# Side-chain changes at the interface between a nanobody and a Nocardia sigma-70-like protein

The target was a sigma-70-like protein from Nocardia: MIYESNRSITSSITFEWADCLPGREEPAWELSWRPEPLLTREQARAAMELTEWCSGGAEPGKRAEEIAAELGTTVQHVMAVLHQRMLERGRP

The starting nanobody, numbered sequentially along its chain, was: QVQLVESGGGLVQVGGSLRLSCVVSGSTIDNSLMGWYRQAPGKRREMVADIYSGGPPFYAGSVKGRFTISRDNAKKTSYLQMNNVKPEDTGVYYCRLALFENYWGQGTQVTVSS

The predicted pose of the binder on its target:
């Protein structure tokens, strides 16, 4: 589940996030796994929905492909990036 | 208003230990993600460890086996036990609370010297 405020977008299923950088006009939002380019709030929300889909194991649909294209990437590339970030996380 | 206050930072010798604390005010930490991040000069802030309420802890590969994250929900506090510290552990350590918003502390400096 996505939680959104004026300052941040978080998720109940992934550790990834988007934050609004203070004192900037849009685009002002930074993704945790792709800090540049900065995003508008609408783009950041869409990017976090894509992040959840790619993290949760649900089959990405046409909407996920549209969001990835708007970000200048692919669902496959996003899944690879997020998978690598998960592998870099470990248990003690 | 939610505030996170880190403490316990300072100077430590290579191979030594420190314990960082993060006290949360203005919110519960139940059903939340608590995390520790660090930032060295000229570098991006990186995840060090995180722990969901009631879940297992996770660690960056660079600190696995040396650092331990824990939490005390009753005290609204997260801890980072740093053992066998290395020069590359030097940086500003930030506490993160992810609930309905993403909250950050102001940071505490850790400096590892030989």
């Amino acid at each position: 589940m996505i939680y959104e405020s004026n300052r941040s977008i978080t998720s109940s299923i992934t550790f990834e996030w988007a934050d609004c950088l203070p004192g900037r006009e849009e685009p002002a939002w930074e993704l945790s796994w792709r800090p540049e380019p900065l995003l508008t709030r609408e783009q950041a929300r869409a990017a976090m929905e894509l992040t959840e889909w790619c993290s949760g194991g649900a089959e990405p649909g046409k909407r996920a492909e549209e969001i990835a294209a708007e970000l200048g990437t692919t669902v496959q590339h996003v899944m690879a990036v997020l998978h690598q970030r998960m592998l870099e996380r470990g248990r003690p | 208003q939610v505030q996170l206050v880190e403490s316990g930072g300072g100077l430590v010798q290579v191979g030594g230990s420190l314990r960082l604390s993060c006290v949360v005010s203005g919110s519960t930490i139940d059903n939340s993600l608590m995390g520790w991040y660090r930032q060295a000069p000229g570098k991006r802030r990186e995840m060090v460890a995180d722990i969901y309420s009631g879940g297992p802890p996770f660690y960056a590969g660079s600190v696995k086996g040396r650092f331990t994250i824990s939490r005390d929900n009753a005290k609204k506090t997260s801890y980072l036990q740093m053992n066998n510290v290395k020069p590359e552990d030097t940086g500003v350590y930030y506490c993160r609370l992810a609930l309905f918003e993403n909250y950050w502390g102001q940071g505490t400096q850790v400096t590892v010297s030989s």

All structures and effects on binding described here were computed rather than measured, each outcome reflecting how a structure prediction model judged the interface.

## Contacts across the three CDR loops

The first step changed the binder's D to A at position 50, in CDR2, and E to N at position 101, in CDR3. The variant ranked far lower than the starting design, which remained the current lead. D50 had formed a salt bridge with target R89, and E101 had hydrogen-bonded to target S5. Alanine cannot pair with arginine, and asparagine is shorter than glutamate and uncharged, so either change could have been costly. The variant could not be placed reliably on the target, leaving its own contacts unknown.

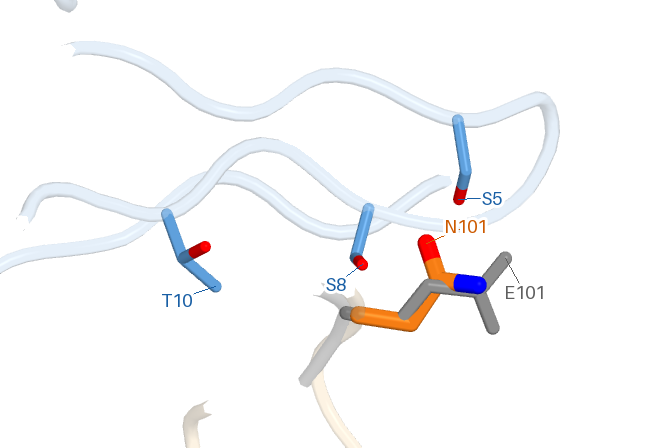
E to N at binder position 101, with the variant laid onto the earlier pose, showing the old side chain in gray, the new one in orange and target S5, S8 and T10 in blue. Only one of the repeated predictions is pictured each time, with dashes for its possible hydrogen bonds; the discussion ignores those that don't recur across predictions.

The next step combined R to K at position 96 with L to I at position 99, both in CDR3, and was predicted to be severely damaging. R96 had hydrogen-bonded to the backbone of target F15 while resting against target W17, and L99 had used its backbone to bond to target T10. No dependable binding mode emerged. Lysine lacks the broad, flat end of arginine, and isoleucine branches close to the main chain, so even these conservative changes may have disturbed the fit.

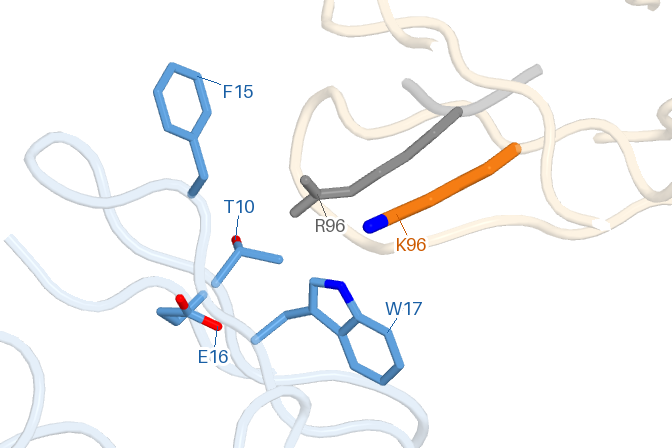
R to K at binder position 96, with target T10, F15, E16 and W17.

Changing P to N at position 57, in CDR2, gave a poorer predicted binder than the current lead. P57 had lain against P92, the target's last residue, whereas the placement of the variant was uncertain. Asparagine is more polar and flexible than proline, and may have given up both a nonpolar contact and some of the loop's rigidity.

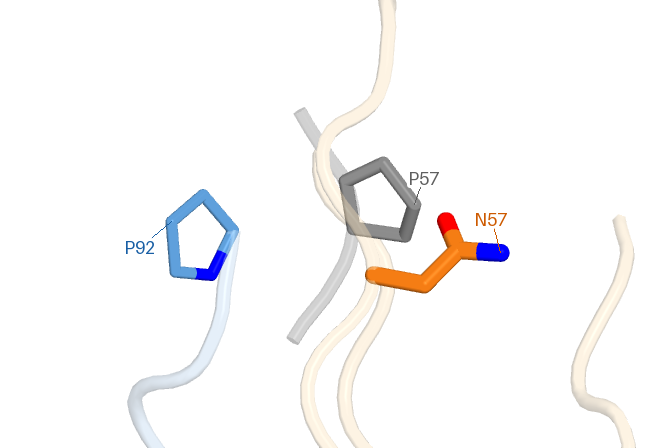
P to N at binder position 57, with target P92.

In CDR1, a change of L to V at position 33 scored far below the current lead. L33 had packed against the ring of target F15. The model found no convincing arrangement for the variant, but the shorter valine plausibly failed to reach that ring.

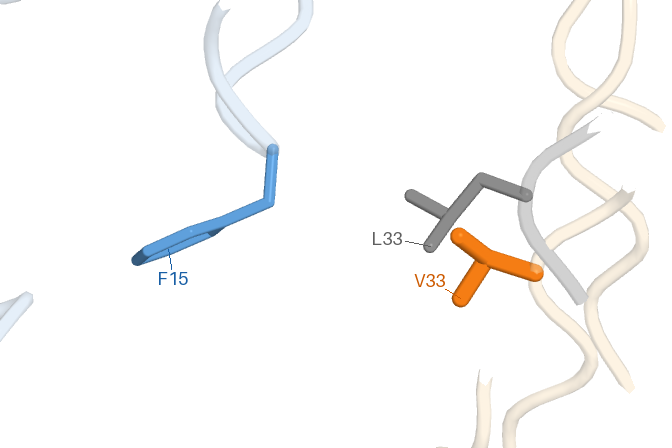
L to V at binder position 33, with target F15.

## CDR3 along the target's N-terminal segment, and the other loops

A change of E to D at position 101 ranked lower than the current lead. The glutamate had touched and hydrogen-bonded to target S5, while the aspartate's contacts could not be established. Since the negative charge was preserved, the result suggested that side-chain length or geometry mattered here.

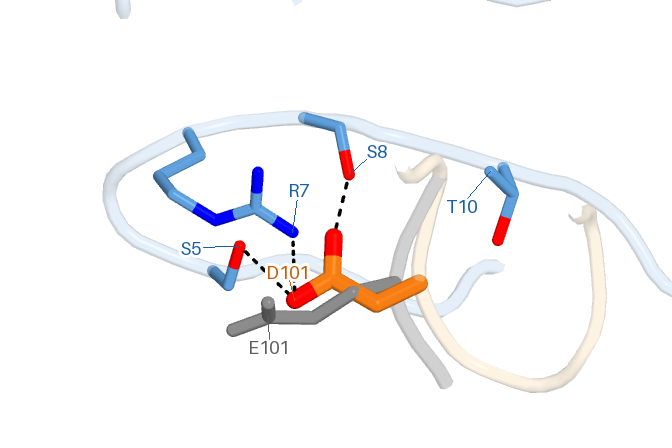
E to D at binder position 101, with target S5, R7, S8 and T10.

The following step, L to Y at position 99, was predicted to be tolerated, ranking about level with the current lead, and was not carried forward. Tyrosine kept the backbone hydrogen bond to target T10 that leucine had made. A contact formed through the main chain probably explained why a much larger side chain made so little difference.

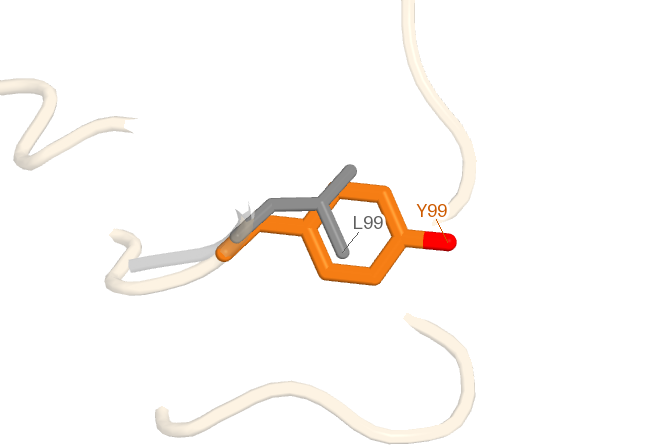
L to Y at binder position 99, with no target residue near enough to be drawn.

Pairing P to V at position 57 with F to W at position 100 was strongly disfavored by the calculation. P57 had contacted target P92, and F100, in CDR3, had rested on target Y3. The new complex was too uncertain to interpret. Tryptophan may have been too bulky beside Y3, but replacing P57 had already been costly once, and the effects could not be separated.

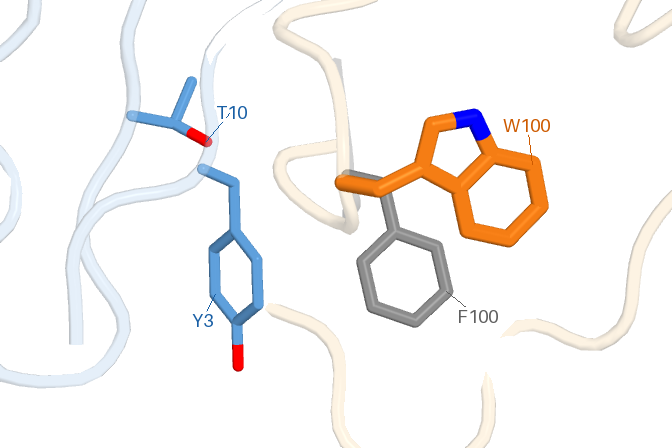
F to W at binder position 100, with target Y3 and T10.

Changing L to I at position 33 produced a much poorer predicted binder. Leucine's contact with target F15 could not be confirmed for isoleucine, because the variant had no well-defined position on the target. The two residues match in size and are both hydrophobic, which pointed to shape: isoleucine, like valine, branches at the first side-chain carbon and may have offered too little surface toward F15.

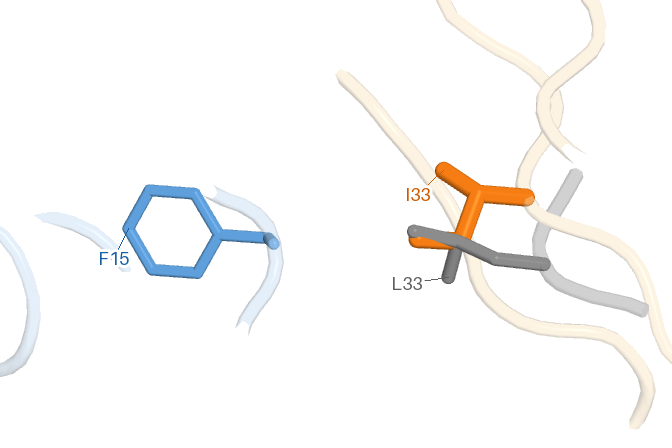
L to I at binder position 33, with target F15.

Within CDR3, A to P at position 98 together with L to Q at position 99 ranked far lower than the current lead. A98 had made no persistent contact with the target, and L99 had bonded to target T10 through its backbone. With the variant's placement unresolved, contacts did not explain the loss. Proline may have distorted the loop, although glutamine was never tested alone.

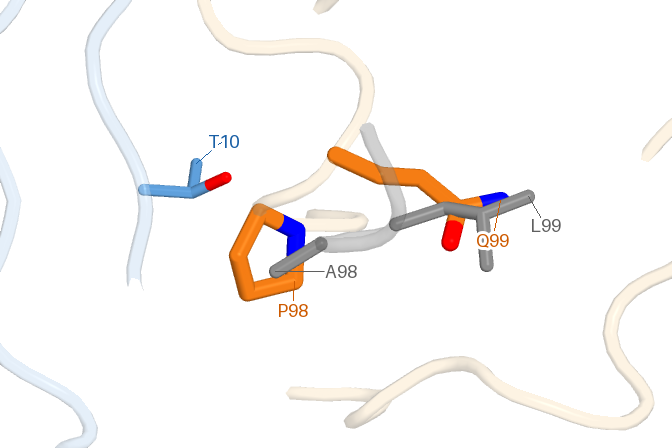
L to Q at binder position 99 and A to P at position 98, with the variant laid onto the earlier pose beside target T10.

Another step changed E to P at position 101 and N to S at position 102, and scored far below the current lead. E101 had bonded to target S5. N102, also in CDR3, had made a backbone hydrogen bond to target S8, hydrogen-bonded to target D19 and lain against target T10 and W17. No trustworthy complex was obtained. Serine may have been too short to sustain this network, and proline may have bent the backbone that presented it.

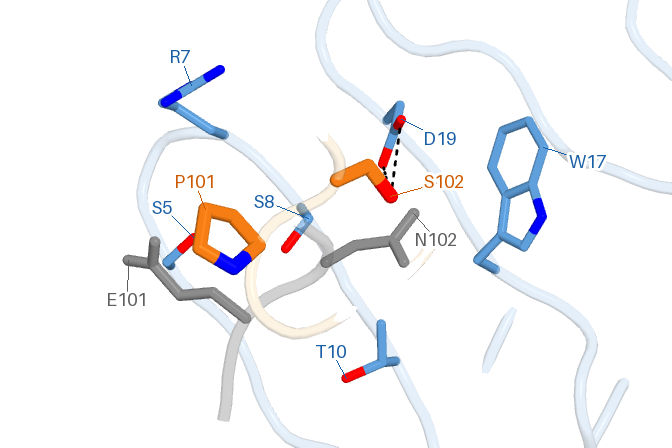
N to S at binder position 102 and E to P at position 101, with target S5, R7, S8, T10, W17 and D19.

The combination of Y to M at position 59, in CDR2, and F to I at position 100 was predicted to be highly damaging. Y59 had shared a main-chain hydrogen bond with target G90 and leaned on target P92, while F100 had met target Y3. Both changes removed an aromatic ring and perhaps a useful flat packing surface, but the variant's contacts could not be read and neither change was isolated.

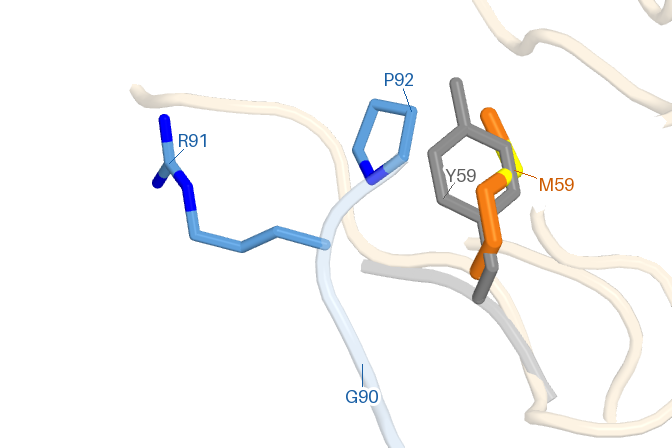
Y to M at binder position 59, with the variant laid onto the earlier pose beside target G90, R91 and P92.

A change of E to G at position 101 ranked far lower, so the starting design was still the current lead. Glycine has no side chain to bond with target S5, and the model did not settle on a binding mode. The penalty exceeded that for aspartate, possibly because glycine also removed the charge and loosened the loop.

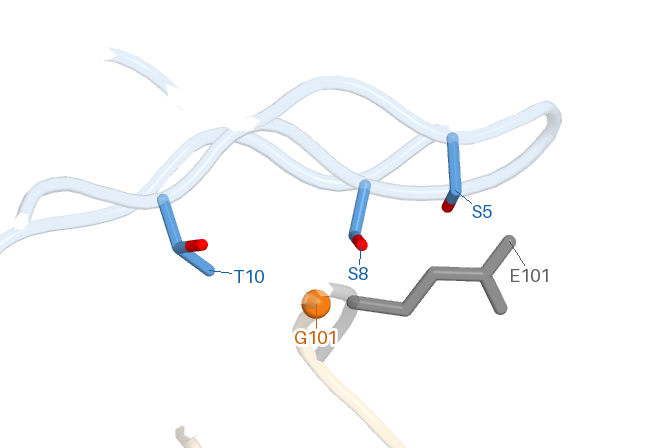
E to G at binder position 101, with target S5, S8 and T10.

## Target F15 and W17 and the surrounding interface

Changing R to M at position 96 scored above the starting design, and this variant became the current lead. Methionine gave up arginine's hydrogen bond to the backbone of target F15 but stayed against target W17. A flexible, uncharged side chain may have suited the indole ring better than arginine or lysine, although lysine had been tried only alongside another change.

The binder also shifted on the target. In its framework, Y37 came to rest on target W17, while R44 reached target L21 and exchanged its packing against target P35 for a hydrogen bond to that residue's backbone. Binder L33 drew away from target F15, and binder M47 from target R89. The gain may therefore have come from the whole rearrangement.

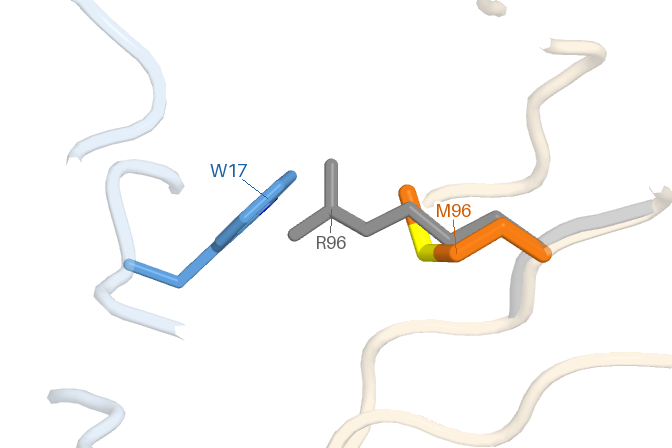
R to M at binder position 96, with the old binder laid onto the new pose beside target W17.

With M96 in place, E to Y at position 101 was strongly disfavored by the calculation and was discarded. In the shifted pose, E101 had only grazed target S5, S8 and T10, and the tyrosine variant could not be positioned with any certainty. Such faint contacts did not account for so large a loss. Glutamate may instead have supported the conformation or charge balance of CDR3.

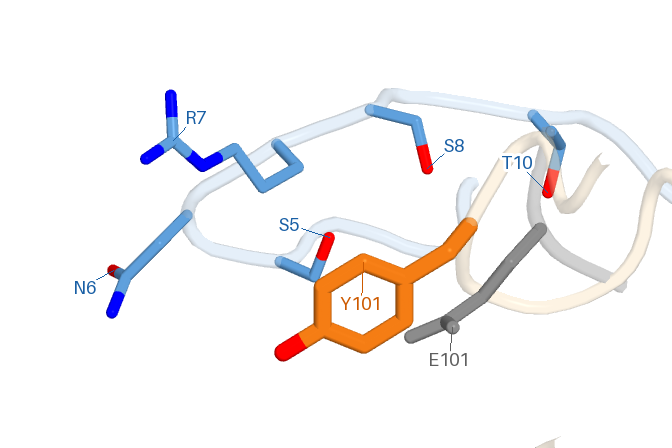
E to Y at binder position 101, with target S5, N6, R7, S8 and T10.

A change of L to F at position 33 was predicted to be advantageous and joined M96 in the current lead. Since the shift, leucine had been only marginally in contact with target F15 and W17, whereas phenylalanine packed against F15. The longer aromatic side chain probably closed the gap. This reading agreed with the earlier losses for valine and isoleucine, which carry their bulk nearer the backbone.

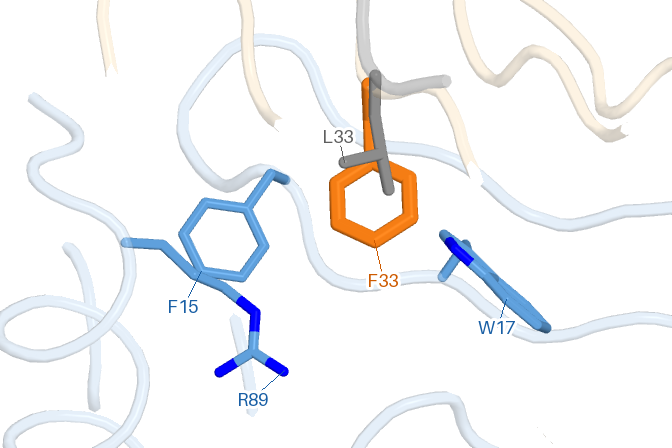
L to F at binder position 33, with target F15, W17 and R89.

Combining F to Y at position 33 with P to R at position 56, in CDR2, gave a better predicted binder than the current lead, and both changes were kept. Y33 retained the contact with target F15 and also reached target W17. P56 had rested against target R89 and G90. R56 preserved that packing, hydrogen-bonded to the backbone of target L87 and E88, and formed a main-chain hydrogen bond with target R89.

Target L87 to R89 lay at the end of a helix, where exposed carbonyl groups generally suit a long, positively charged donor. Replacing proline also supplied a backbone NH group. These features made R56 a plausible contributor, but neither change could be credited alone.

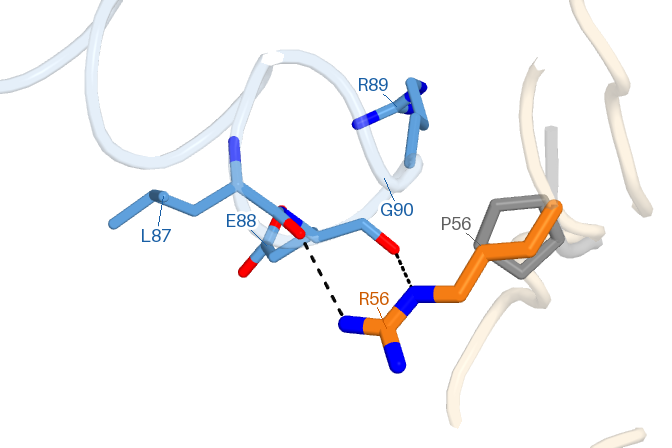
P to R at binder position 56, with target L87, E88, R89 and G90.

## The interface as a whole

The best design overall carried Y33, R56 and M96: QVQLVESGGGLVQVGGSLRLSCVVSGSTIDNSYMGWYRQAPGKRREMVADIYSGGRPFYAGSVKGRFTISRDNAKKTSYLQMNNVKPEDTGVYYCMLALFENYWGQGTQVTVSS

It ranked far higher than the starting design, and its interface was predicted with moderate confidence.

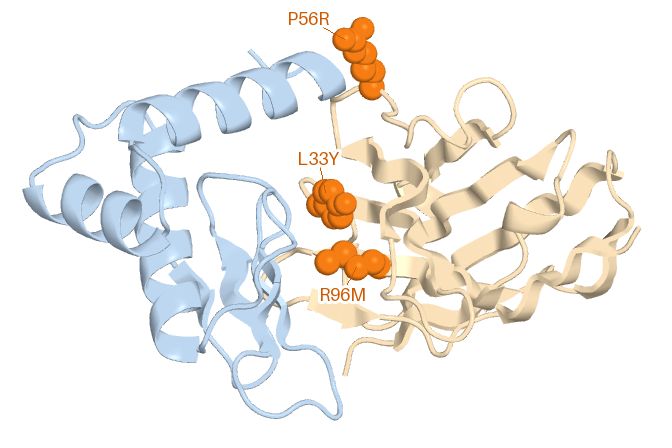
The whole final complex, with the target in pale blue, the binder in pale orange and the side chains that differ from the start as orange spheres.

The predictions favored covering target F15 and W17 with aromatic and nonpolar groups: a ring at binder position 33 and methionine at 96, supported by Y37, Y52 and A98. At the target's C-terminal helix, the favored design offered R56 to the backbone, acidic D50 to target R89, and the ring of F58 to target E88 and R89. Its framework supplied positive charge to an acidic patch, with binder R44 forming salt bridges to target E30 and E36, and binder R45 to target D19 and E30.

In CDR3, the predictions favored preserving the backbone that bonded to target S8 and T10, along with F100 against target Y3, glutamate at 101, and N102, which joined framework W104 in hydrogen bonding to target D19. Position 99 accepted either leucine or tyrosine. The changes to avoid were valine or isoleucine at 33, asparagine at 57, and aspartate, glycine or tyrosine at 101. Prolines in CDR3 and replacements of binder D50, Y59, F100 or N102 were also disfavored, though only in combinations that left their individual costs uncertain.